The target is the uncharacterized protein ycf66 from Trieres chinensis.

Target sequence: MINFSFGPNIFLGFILGFGILLLYLLRFVKPEVARDEDLFFVTLGLLYSSILVVHGWRLDPILLFSQVLIIASVLGAGWENIRLRGLLVNLTKKKKEKK

Starting binder sequence: DHHHYEEEEEKIITVLLLNIISIFLIGILYENVKYYSENIKLMEELGYDEKEIEELKKKKEFTKKVIKIAKIIHIIHILLV

Backbone model:
Amino acid sequence: MINFSFGPNIFLGFILGFGILLLYLLRFVKPEVARDEDLFFVTLGLLYSSILVVHGWRLDPILLFSQVLIIASVLGAGWENIRLRGLLVNLTKKKKEKK
Amino acid sequence: DHHHYEEEEEKIITVLLLNIISIFLIGILYENVKYYSENIKLMEELGYDEKEIEELKKKKEFTKKVIKIAKIIHIIHILLV
């Protein structure tokens, strides 16, 4: 018998981990929005993903469903965070040009 | 009996670790509220269209509601353990 959990927790963990890595890689596309603090949030996200993959089989269906909601919220918030930083940079440049 | 207690303890530890990490991840939502406020202020100073400004204000308020929901979810996680 394989000694690891096999179910939706593994799927959810990989979705979060992959999504976090994609958001981090945006620093190579738009380096002006990249922050060093993003490494902290990437590390936390990957840690969350790892725990979910390895230990998530212990969660009952209700707790597992809440993980879907948290993953969607984290990925959505991370994308919006990058978008808002980009807008702020652009607006700040326009304000300096009008001075 | 001994094995039963170990399995329940591991579930509790798993839920607590996930909760602690997610508290820090909610910080992204608070940053988003801050960035919405800063962008709205600059758009008002630069004379942007009121429709664009109002759309950001709506998104800011929605993000505040998401933060409240996330806090409730953390409480539910503790109660289900």

All structures and changes in binding described here are computed predictions, not measurements.

## Design 1: S22G+Y35D+D49S+H77Q

After S22G+Y35D+D49S+H77Q, predicted affinity for the target is higher. On the binder's first helix, Tyr35 hydrogen-bonds to target Arg35 and lies against Leu84, Arg85 and Leu88. Its replacement, Asp35, trades some packing for a salt bridge to target Arg35 and a hydrogen bond to Asn81. On the second helix, Gln77 keeps the histidine's contacts with target Leu63 and Ser66 and adds a hydrogen bond to Gln67. Binder residue 22 still only grazes target Tyr48, and loop residue 49 has no steady partner. Better polar pairing may explain the gain, though no substitution is isolated. This becomes the working design.

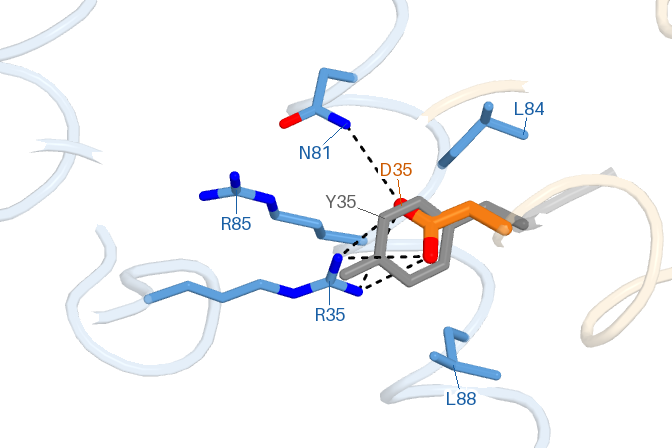
Y35D beside target Arg35, Asn81, Leu84, Arg85 and Leu88, with the old side chain gray, the new one orange and target residues blue. The close-ups each come from a single predicted structure, whose polar contacts are dashed; a bond that most other predictions lack is treated as absent in the text.

## Design 2: E38M

E38M has essentially no effect on predicted binding. Methionine rests against target Leu88, which the first-helix glutamate hardly reaches, but binder Asp35 loses its hydrogen bond to target Asn81. Gains and losses may cancel, and Glu38 stays.

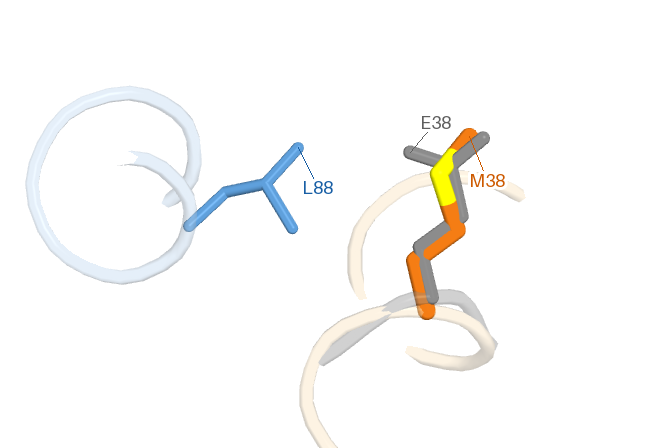
E38M beside target Leu88.

## Design 3: E8K+E9I+I26L+L29F

Should the binder carry E8K+E9I+I26L+L29F, its affinity is expected to fall. Of these first-helix positions, only 29 steadily touches the target, where phenylalanine adds target Ser73 to the leucine's contact with Ala77. Nearby, binder Leu25 loses target Gly45 and Val74, so the larger ring may disturb its neighbor's fit. The working design is unchanged.

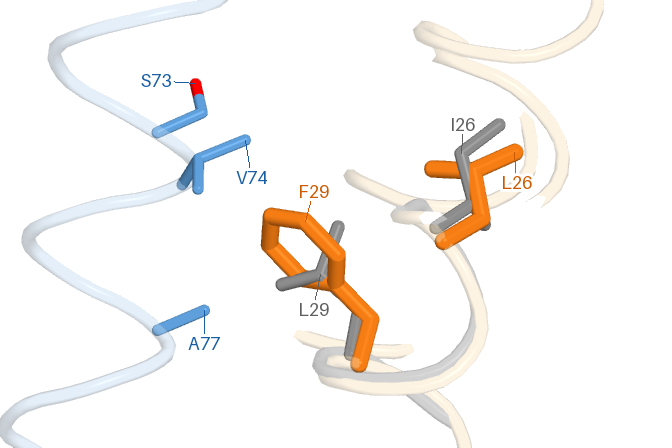
L29F and I26L, with target Ser73, Val74 and Ala77.

## Design 4: T14L+L25V+E31N+N32H

The takeaway for T14L+L25V+E31N+N32H is that modelled binding deteriorates sharply. Binder Leu25 nestles among target Leu44, Gly45, Tyr48 and Val74, while the shorter valine holds none of them. Asn31 gives up the glutamate's salt bridges to target Arg35 and Arg85, His32 lacks the asparagine's hydrogen bonds to target Asn81, and residue 14 moves from target His55 to Leu63. The whole binder shifts, plausibly because several anchors go at once. None of the four is kept.

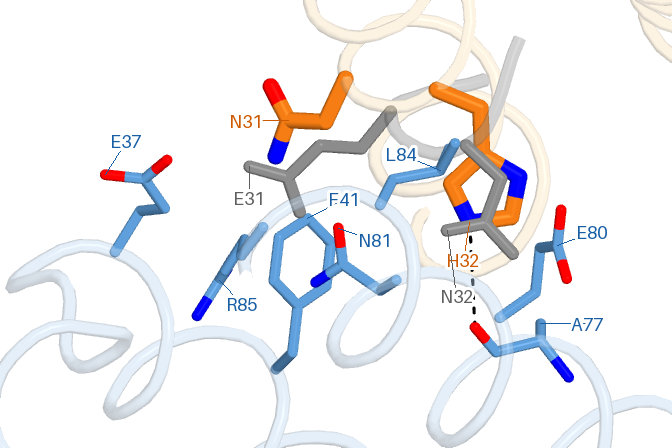
N32H and E31N among target Glu37, Phe41, Ala77, Asn81 and Arg85.

## Design 5: E10Y+N39L+L46D+Q77M

On this prediction, E10Y+N39L+L46D+Q77M would make binding much weaker. Binder Tyr10 cannot keep the salt bridge to target Arg58, Leu39 forfeits hydrogen bonds to the target backbone, and Met77 has no lasting contact. Where binder Leu46 lies along target Leu91, Lys94, Lys95 and Lys98, aspartate touches only Lys95, suggesting that the lysines' hydrocarbon stems suit a nonpolar partner. The set is discarded.

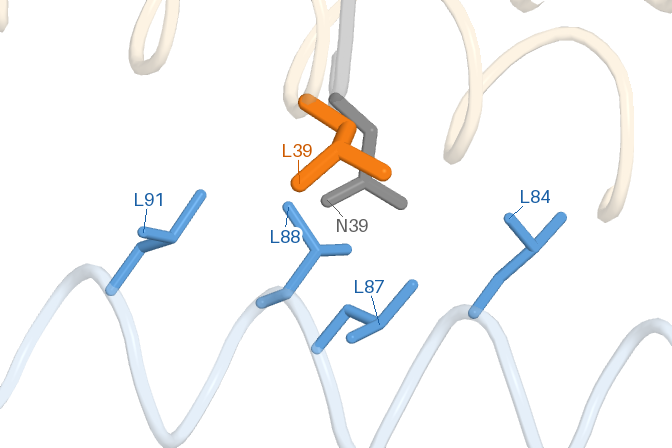
N39L beside target Leu84, Leu87, Leu88 and Leu91.

## Design 6: F24G+N39A+K65A

Relative to the working design, predicted affinity following F24G+N39A+K65A increases slightly. Binder Gly24 loses most of the ring's contact with target Leu44, Ala39 drops the asparagine's hydrogen bonds to the target backbone, and residue 65 stays off the interface. Meanwhile, binder Asp35 and Glu38 settle against target Leu88, and binder Leu56 against target Leu87. Smaller side chains may let their neighbors approach more closely. All three substitutions are carried forward.

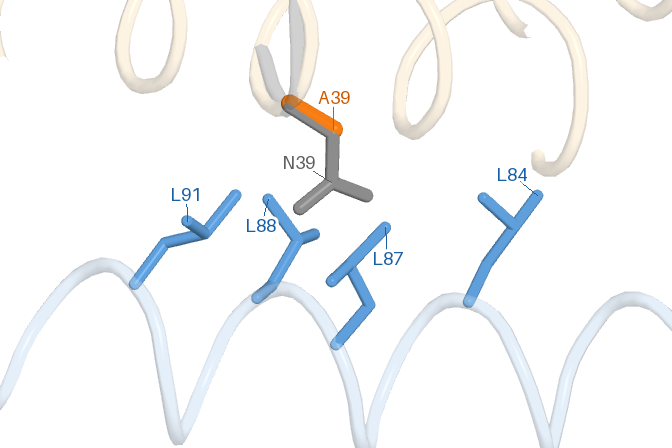
N39A beside target Leu84, Leu87, Leu88 and Leu91.

## Design 7: G24M

After G24M, computed affinity is much lower. Methionine gains packing against target Phe41, Leu44 and Gly45, but further along the helix binder Glu10, Lys11 and Thr14 lose their respective interactions with target Arg58, Asp60 and His55, while other pairings form. The local gain seems to unsettle the helix. Size alone is an incomplete explanation, since earlier designs accommodate phenylalanine here. Gly24 stays.

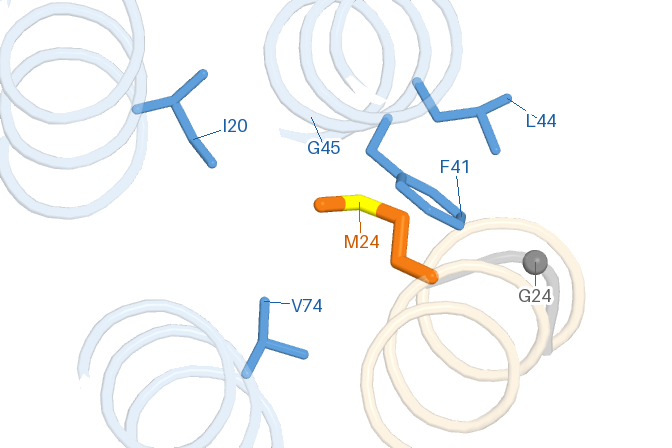
G24M among target Ile20, Phe41, Leu44, Gly45 and Val74.

## Design 8: I21K+Y36L+E45Y+Q77L

I21K+Y36L+E45Y+Q77L greatly weakens predicted binding. Binder Ile21 covers target Leu44, Leu47 and Tyr48, whereas lysine brings a charge against Tyr48 and Ile70, a largely nonpolar setting. Binder Leu36 loses the hydrogen bond to target Glu80, Tyr45 loses the salt bridge to target Lys95, and Leu77 disengages. Any of these could contribute, and none is retained.

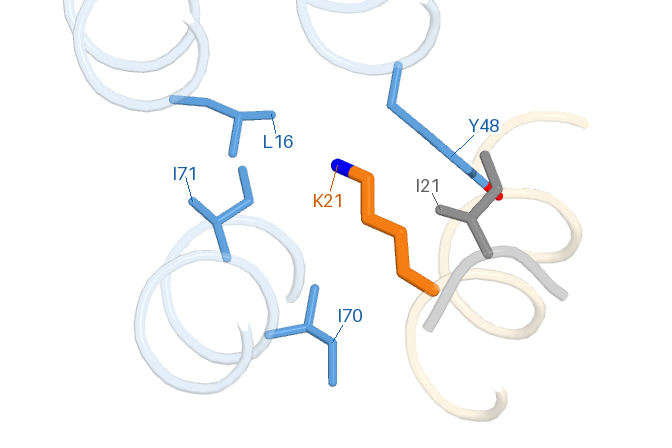
I21K near target Leu16, Tyr48, Ile70 and Ile71, with the old binder laid onto the new pose.

## Design 9: I13K

Should the binder carry I13K, its affinity is predicted to rise slightly. Neither side chain at this first-helix position makes steady contact with the target, and binder Glu10 loses its salt bridge to target Arg58. The contacts do not explain the gain. Lys13 joins the working design.

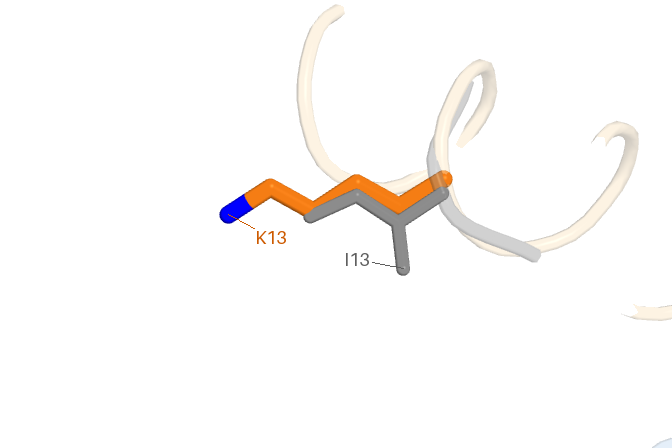
I13K, with no target residue close enough to be drawn.

## Design 10: G24K+L29I+A39L+Q77E

For G24K+L29I+A39L+Q77E, the upshot is that predicted binding deteriorates badly. Binder Lys24, Ile29 and Leu39 all add packing, and Glu77 keeps the hydrogen bonds to target Ser66 and Gln67. However, the new charges sit against target Leu44 and Leu63, and binder Glu31 loses its salt bridge to target Arg35. Charge beside nonpolar surface, or crowding, may outweigh the added contact. The working design stands.

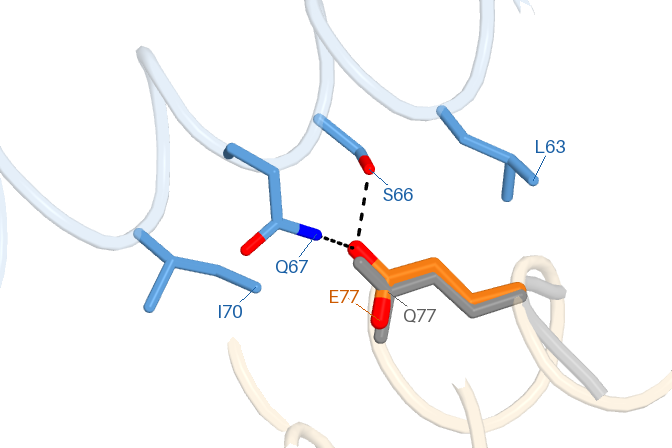
Q77E beside target Leu63, Ser66, Gln67 and Ile70.

## Design 11: G22S+A39T+Q77H

On this prediction, G22S+A39T+Q77H would make binding far weaker. Binder His77 lacks the hydrogen bond to target Gln67, Thr39 leans on target Leu87, and Ser22, like glycine, only brushes target Tyr48. Binder Glu31 and Asp35 both lose their salt bridges to target Arg35, a likely cost that cannot be traced to one substitution. The set is dropped.

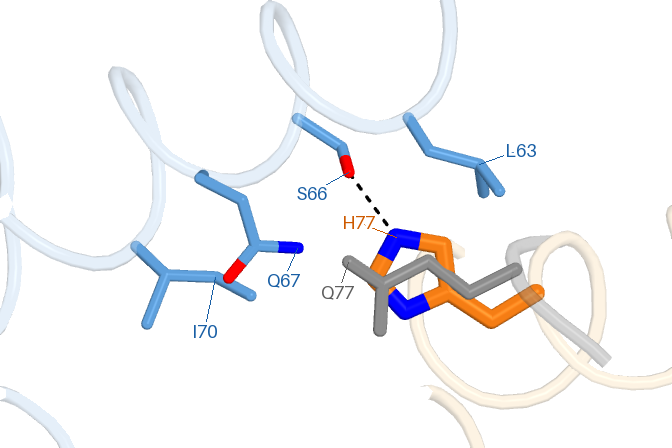
Q77H beside target Leu63, Ser66, Gln67 and Ile70.

## Design 12: K13I+G22S+D35Y

Against the working design, modelled affinity following K13I+G22S+D35Y decreases steeply. Binder Ile13 remains without a partner, Ser22 now meets target Tyr48, and Tyr35 packs more broadly than aspartate. Yet the salt bridges from binder residues 31 and 35 to target Arg35 disappear again, as does the contact of binder Leu18 with target Leu52. Design 11 shares these losses and G22S, so the serine may matter alongside the lost charge. Nothing is carried forward.

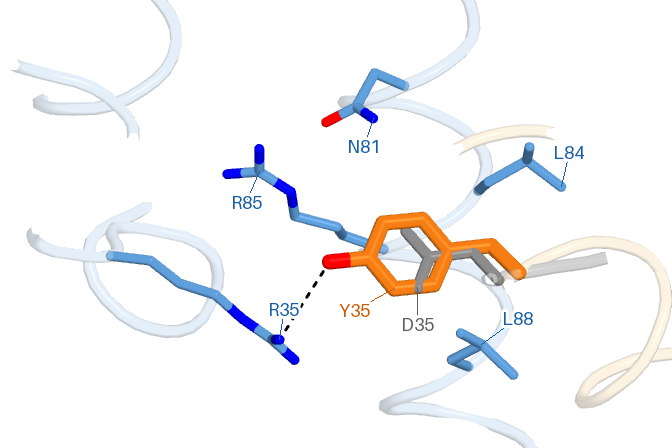
D35Y beside target Arg35, Asn81, Leu84, Arg85 and Leu88.

## Design 13: I21G+G24R+T63R+Q77S

After I21G+G24R+T63R+Q77S, predicted affinity is far lower. Binder Gly21 surrenders the isoleucine's packing against target Leu44 and Tyr48, and neither Arg24 nor the short Ser77 finds a steady partner. Binder Arg63, replacing an unengaged threonine, forms a salt bridge with target Glu80 and a hydrogen bond with Asn81. The binder moves on the target, and the new bonds apparently cannot repay the lost anchors. The working design remains as it is.

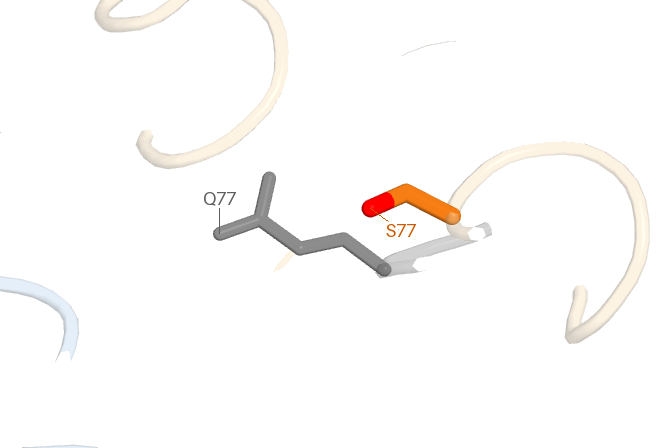
Q77S, with the old binder laid onto the new pose and no target residue near enough to be drawn.

## Design 14: K59R

K59R leaves computed binding about the same. Either side chain at this second-helix position places a positive charge near target Arg83, so any repulsion presumably persists. Binder Glu10 regains its salt bridge to target Arg58 without evident benefit, and Lys59 stays.

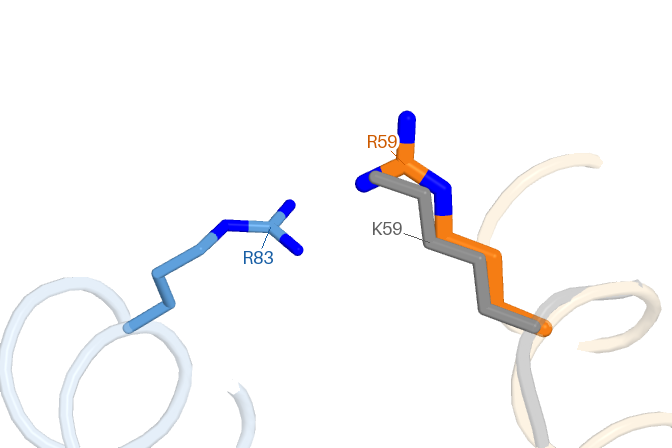
K59R beside target Arg83.

## What the target asks of a binder

The best overall is design 9, which carries I13K+S22G+F24G+Y35D+N39A+D49S+K65A+H77Q and is predicted to bind far better than the starting binder, with a confidently modelled interface.

Final binder sequence: DHHHYEEEEEKIKTVLLLNIIGIGLIGILYENVKDYSEAIKLMEELGYSEKEIEELKKKKEFTKAVIKIAKIIHIIQILLV

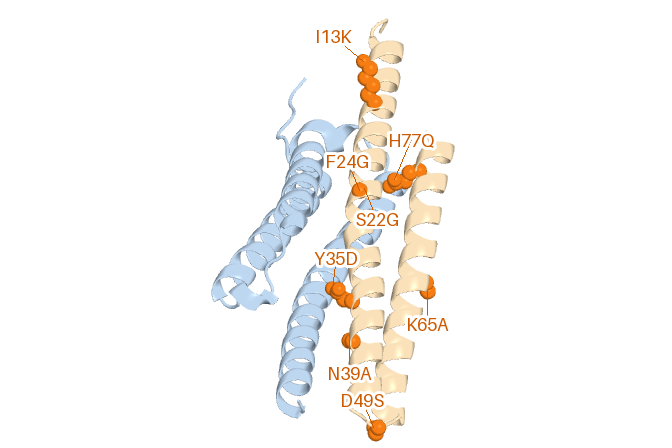
The final complex, with the target pale blue, the binder pale orange and side chains that differ from the start as orange spheres.

The predictions favor a long first helix with aliphatic side chains at binder positions 18, 21, 25, 28 and 29, covering the target surface around Leu44, Tyr48, Val74 and Ala77. Binder Leu42, Met43 and Leu46 extend this packing to target Leu91. Between these patches they favor matched polar groups: binder Glu31 and Asp35 for target Arg35, binder Asn32 for target Asn81, and binder Tyr36 for target Glu80. On the second helix, neutral Gln77 is favored, reaching both target Ser66 and Gln67.

They also favor small residues at binder positions 22, 24 and 39, and disfavor methionine at 24, shortened nonpolar anchors and charges against nonpolar surface. Most of these preferences are inferred from combined substitutions. Added local contact is a poor guide, since it often comes with losses elsewhere along the interface.